# Side-chain replacements in a minibinder against ribosomal protein bL9

The starting design is a 90-residue minibinder that lays its first and third helices against large ribosomal subunit protein bL9 from Pseudothermotoga lettingae. Every structure here is computed, and every outcome is a prediction from the modeled interface, not a measurement.

Target sequence: MKVVLLKDIPGIGKTGDMKEVKDGYARNFLIPRGLAKMATEGEIKRIRNEKILKEHKEDLTKKKSEEILKTLQKQIHKVPAKVGGGGKLFGALTSTNLSEILSKNSGVEIDKKWINMDKPLKETGLYDIEMRLPGGVRGTIKVEIVGEEKG

Starting binder: STPAERFARREKARLRRLMKKIFKTEGQLQAALDAGDRRRARRLKRRLRRLVRQLKRFVRENENTGVFTQEALQMLRDFIAYSENDVLAQ

This is the structural model for those sequences.
């Protein structure tokens, strides 16, 4: 039975939440005590339609993220950087810097929050960078930091 | 976050997990009763009694912690009475 909570109920939910509960719990405990009411057909239909729309939006987001990730995985993303002694960068490569390069390479805006870096990169080399895109899409891309004045 | 805020979150999470187990066990009990599976129903009643005792202890431990209002604690006491007098009496 679907019910709408009329009060905040500890361990269960808040006023206005729609919950699926066992019939006995609803009929013998919640409803007689004014803690919940049966959901109306209109309320159920509205929540069902909202769920369908949310699931469709989530599917589109997942598909878009999968396409973005596949595009990013087609190449090694070369990042030119100025280096000092020993192959160390003057600055560090951050998720902000990388997001800008990935955005240019993919043709879509890449959010820096999708890039999972434990710490900024400070040396030239080839790196596997973990991506966590919207819709639960995860994978790795290859980034190569190259010295601009590399002899 | 403060130690008090962390404690409150932990207690609310404990309650949510305990209530989830209780509802799952009640659902399994109803299914066993509907199927006429008396042996399974007796085992599930024992499990539900143990969970209800845990909920009783939770309420006692939280009477003076300030994490829950007195209204919230009374709702839990009412649920305990419902579980003992109605659900377990089936």

Binder helix 1 brings Leu15, Met19 and Phe23 to the target loop running from Pro10 to Ile12. Helix 3 stretches from a salt bridge with target Lys7, past Pro10, to a target helix displaying Tyr25, Asn28 and Phe29. Each variant is built on and compared with the template, meaning the best design so far. Replacements are always in the binder.

## 1. L76F and F79G

Leu76 rests on target Pro10, and Phe79 lies against Tyr25 and Phe29. The variant ranks worse and cannot be placed reliably. Glycine removes an aromatic ring and tends to loosen helices, which a bulkier residue at 76 probably cannot offset.

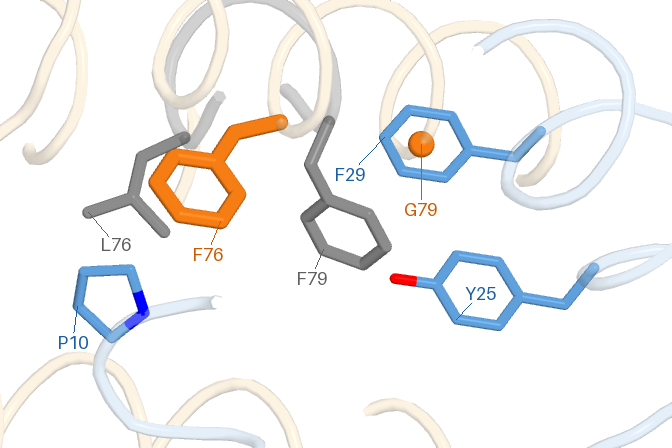
F79G and L76F near target Pro10, Tyr25 and Phe29, with old side chains gray, new ones orange and target residues blue. Throughout, dashed lines are the polar contacts of just the one model drawn; the text follows the consensus of the predictions, so the two can differ.

## 2. A72I and Y82N

Ala72 touches target Pro10, while Tyr82 covers Tyr25, Asn28 and Phe29. The result is a predicted loss, with an uncertain pose. Asparagine may be too short and polar to cover the target helix as tyrosine does.

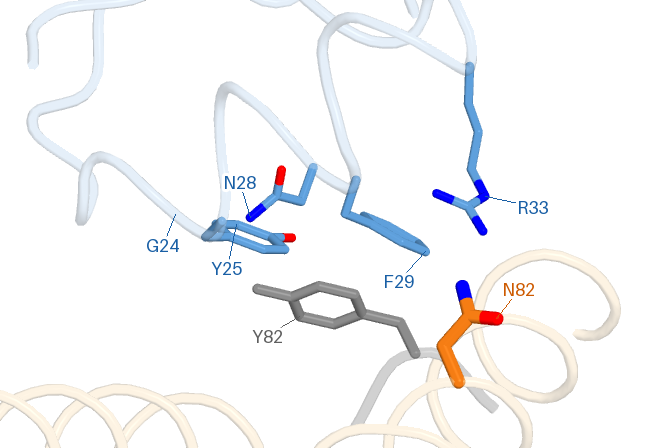
Y82N, laid onto the template's pose, with target Gly24, Tyr25, Asn28, Phe29 and Arg33.

## 3. D78S and F79Y

Asp78 and Phe79 share target Phe29, and Phe79 also meets Tyr25. These replacements are expected to reduce affinity. No dependable pose emerges, but burying a new hydroxyl among the target's rings could be costly.

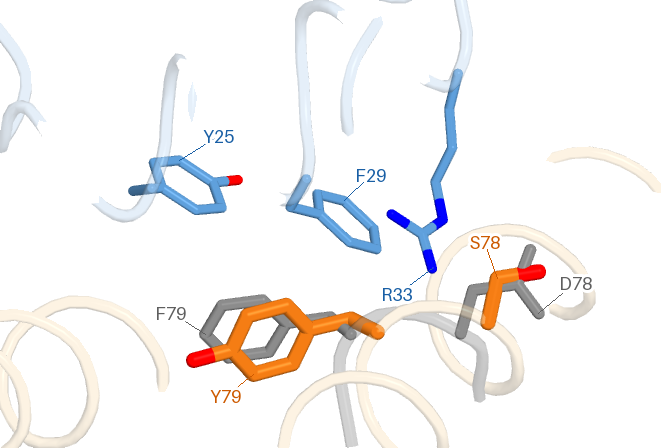
F79Y and D78S beside target Tyr25, Phe29 and Arg33.

## 4. M19I and D78H

Met19 lies along target Gly11 and Ile12, and Asp78 sits against Phe29. This pair ranks worse, and its placement is unresolved. Branched isoleucine may lack methionine's flexible reach toward the loop, though the histidine could also contribute.

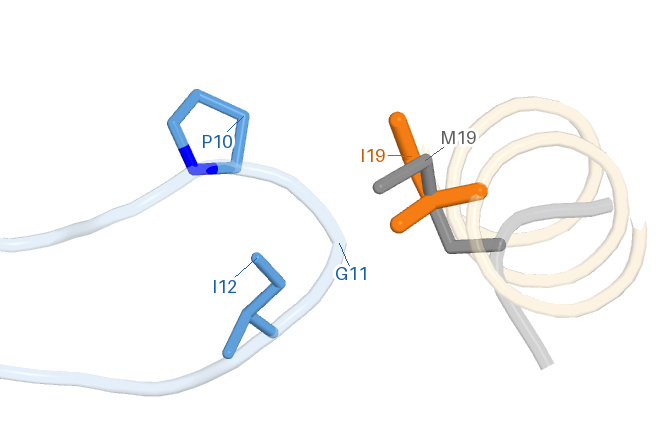
M19I facing target Pro10, Gly11 and Ile12.

## 5. L76I and D78K

Leu76 contacts target Pro10, and Asp78 contacts Phe29. A predicted loss follows, without a trustworthy pose. Lysine might be repelled by nearby target Arg33, or isoleucine might fit the proline poorly.

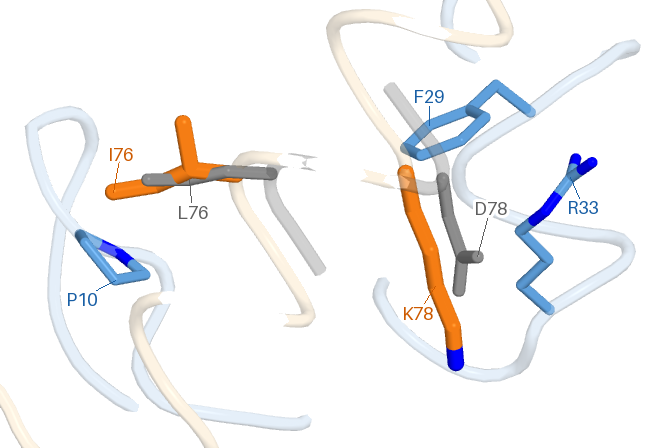
D78K and L76I with target Pro10, Phe29 and Arg33.

## 6. A72Q and M75I

Ala72 and Met75 both meet target Pro10, and the methionine also reaches Lys7 and Leu35. The variant ranks far better and becomes the template.

Gln72 stays against Pro10, while Ile75 keeps Pro10 and Leu35 but gives up Lys7. Since neither gains a partner, the improvement presumably lies in fit. Isoleucine has less flexibility to lose on binding than methionine, and glutamine offers the proline more surface than alanine. Their contributions cannot be separated.

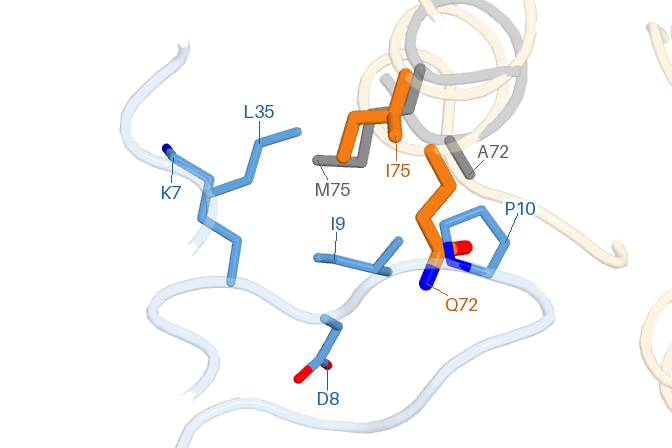
M75I and A72Q among target Lys7, Asp8, Ile9, Pro10 and Leu35.

## 7. L76M and F79T

In the new template, Leu76 still meets target Pro10, and Phe79 meets Tyr25 and Phe29. The predicted loss is large. Met76 finds no lasting partner, Thr79 only grazes Phe29, and binder Met19 loses target Ile12. Threonine seems too small for the aromatic patch, and weaker packing on helix 3 may unsettle helix 1.

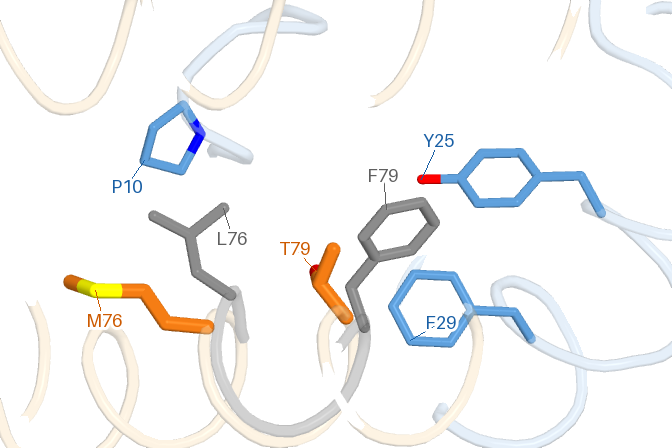
F79T and L76M opposite target Pro10, Tyr25 and Phe29.

## 8. E71A and I75W

Glu71 forms the salt bridge to target Lys7, and Ile75 nestles against Pro10 and Leu35. This variant ranks far worse, with no well-defined binding mode. Alanine cannot pair with lysine, and tryptophan probably overfills the space that isoleucine occupies.

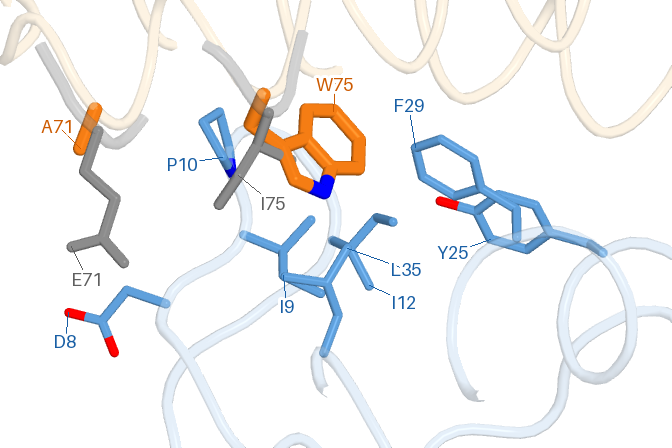
I75W and E71A with target Asp8, Ile9, Pro10, Ile12, Tyr25, Phe29 and Leu35.

## 9. Q72Y and D78L

Gln72 leans on target Pro10, and Asp78 on Phe29. The ranking is essentially unchanged, so the template stays.

Both new side chains keep those partners, with Tyr72 adding target Asp8 and Leu78 adding Arg33. Binder Met19, Phe23 and Ile75 pick up target Pro10, Gly11 and Lys7, respectively. However, binder Leu15 loses Pro10 and Gly11, and binder Arg16 loses Gly11. The gains and losses plausibly cancel.

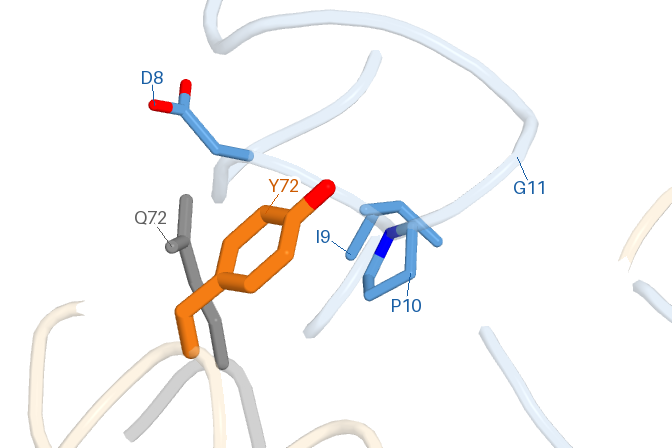
Q72Y alongside target Asp8, Ile9, Pro10 and Gly11.

## 10. E71R and Y82K

Glu71 pairs with target Lys7, and in this template Tyr82 lies on Asn28 and Phe29. Affinity is expected to fall sharply. The pose is uncertain, but arginine would face a like charge, and lysine would trade a flat ring for a positive charge near target Arg33.

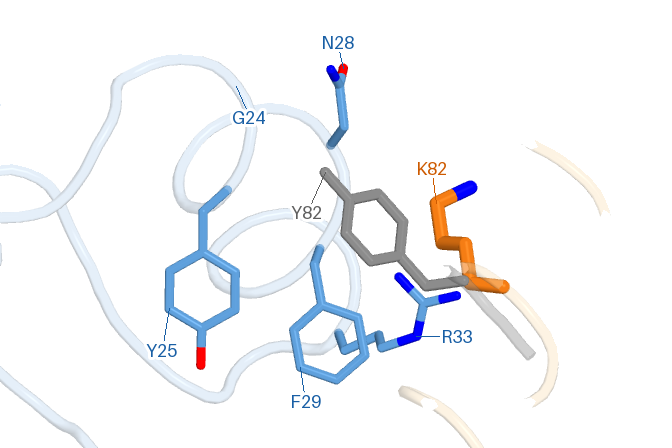
Y82K, superposed on the template's pose, with target Gly24, Tyr25, Asn28, Phe29 and Arg33.

## 11. L15S and I75L

Leu15 covers target Pro10 and Gly11, while Ile75 touches Pro10 and Leu35. Together the replacements bring a large predicted loss and leave the docking in doubt. Serine likely sacrifices hydrophobic cover on the loop, and leucine's different branching may matter at 75.

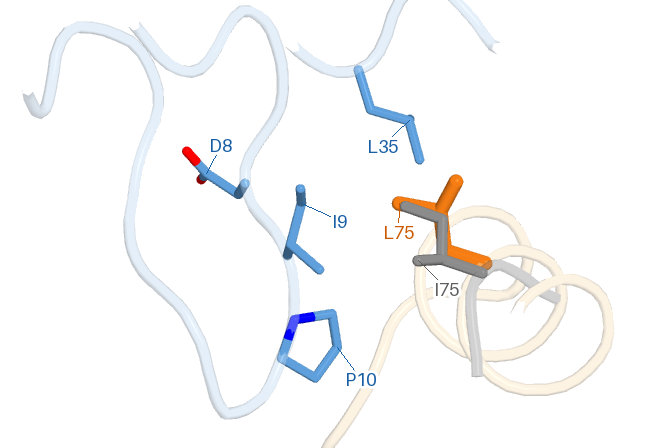
I75L next to target Asp8, Ile9, Pro10 and Leu35.

## 12. M19A and E71D

Met19 reaches target Ile12, and Glu71 reaches Lys7. The variant ranks far worse. Neither Ala19 nor Asp71 holds a persistent contact with the target. Both are probably too short, even though aspartate preserves the negative charge.

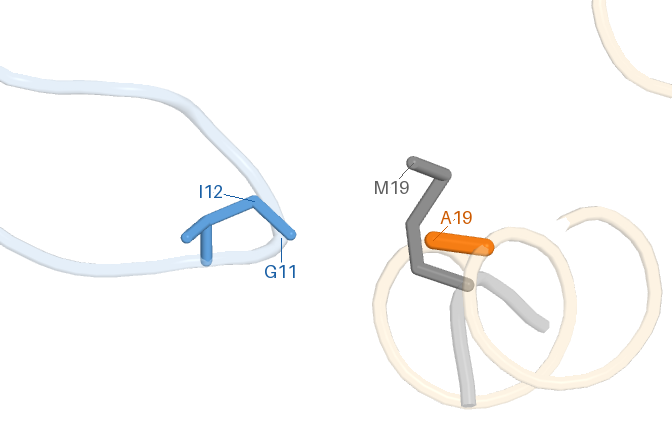
M19A across from target Gly11 and Ile12.

## 13. L15S and Y82M

Leu15 sits over target Pro10 and Gly11, and Tyr82 over Asn28 and Phe29. The pair is expected to reduce affinity greatly.

Ser15 hydrogen-bonds to the Gly11 backbone and Met82 touches target Tyr25 and Phe29, but binder Ile75 slips off Pro10. The new hydrogen bond apparently does not repay the lost packing around the proline and the missing ring at 82.

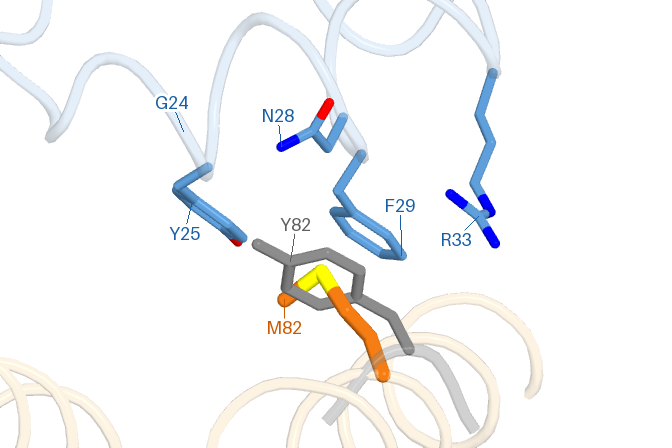
Y82M with target Gly24, Tyr25, Asn28, Phe29 and Arg33.

## 14. E71T and I75V

Glu71 engages target Lys7, and Ile75 fits against Pro10 and Leu35. Here the prediction is a large loss, with no reliable geometry to inspect. Threonine cannot form the salt bridge, and valine may underfill the hydrophobic site.

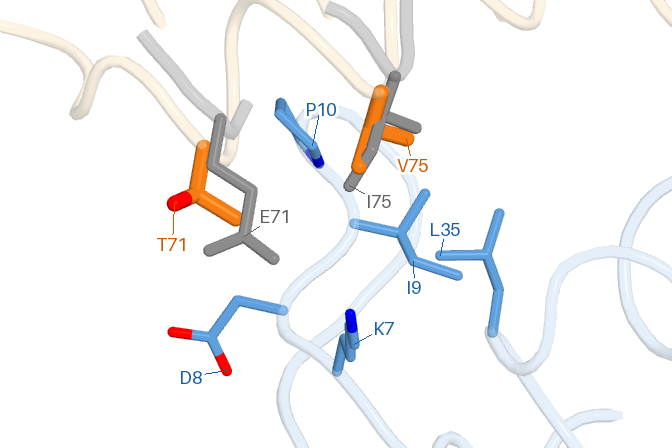
I75V and E71T near target Lys7, Asp8, Ile9, Pro10 and Leu35.

## 15. D78P and F79M

Asp78 borders target Phe29, and Phe79 spans Tyr25 and Phe29. This combination ranks far worse, and its position on the target is unclear. Proline probably disrupts helix 3, while methionine lacks a flat face to offer the target's rings.

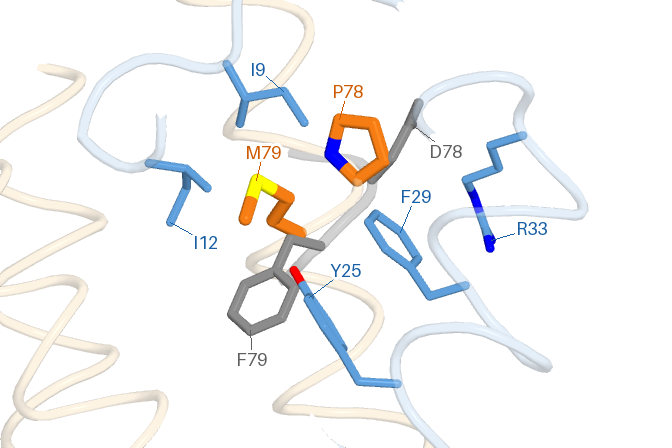
F79M and D78P with target Ile9, Ile12, Tyr25, Phe29 and Arg33.

## 16. R16K and F23L

Arg16 rests against target Gly11, and Phe23 bridges Ile12 and Tyr25. The outcome is a predicted gain, and both replacements enter the template.

Lys16 only brushes Gly11, Leu23 keeps just Tyr25, and binder Ile75 gains target Ile9. The reduced contacts at the replaced positions do not explain the gain. Perhaps less bulk on helix 1 lets helix 3 settle closer to the loop.

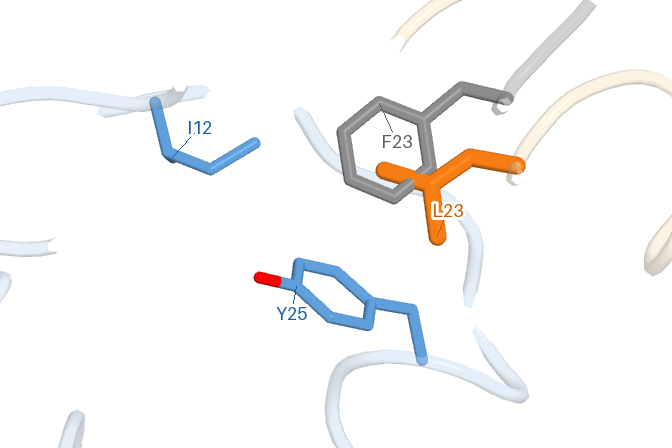
F23L beside target Ile12 and Tyr25.

## The best design and what the target wants

Variant 16 is the best overall. It carries R16K, F23L, A72Q and M75I, ranks far better than the start, and has a confidently modeled interface.

Final binder: STPAERFARREKARLKRLMKKILKTEGQLQAALDAGDRRRARRLKRRLRRLVRQLKRFVRENENTGVFTQEQLQILRDFIAYSENDVLAQ

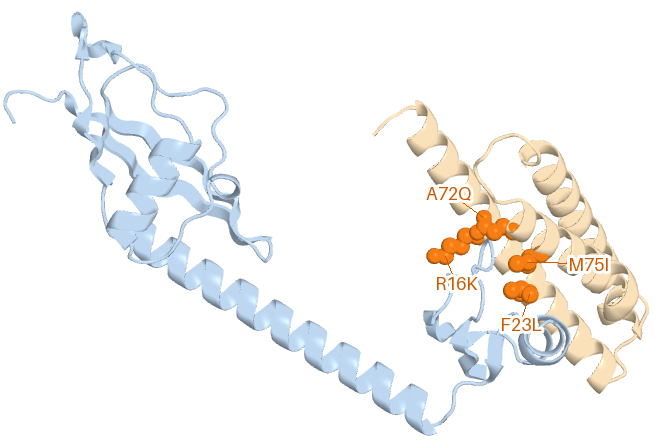
The final complex, with the target pale blue, the binder pale orange and side chains that differ from the start as orange spheres.

The predictions favor close, largely nonpolar packing around target Pro10, supplied by binder Leu15, Phe68, Gln72, Ile75 and Leu76. Isoleucine at 75 also reaches target Ile9 and Leu35. Side-chain length appears to matter nearby, with methionine at 19 reaching target Ile12 and glutamate at 71 reaching Lys7.

Against target Tyr25 and Phe29, the favored binder residues are Phe79 and Tyr82, with leucine sufficient at 23. Positions 72 and 78 look more tolerant, accepting tyrosine and leucine together with no clear change in rank.

Because the replacements come in pairs, each single-position preference is an inference. With that limit, the predictions argue against shortening the side chains at 15 or 19, breaking the salt bridge, swapping out Ile75 or Leu76, altering the rings at 79 and 82, and putting glycine or proline into helix 3.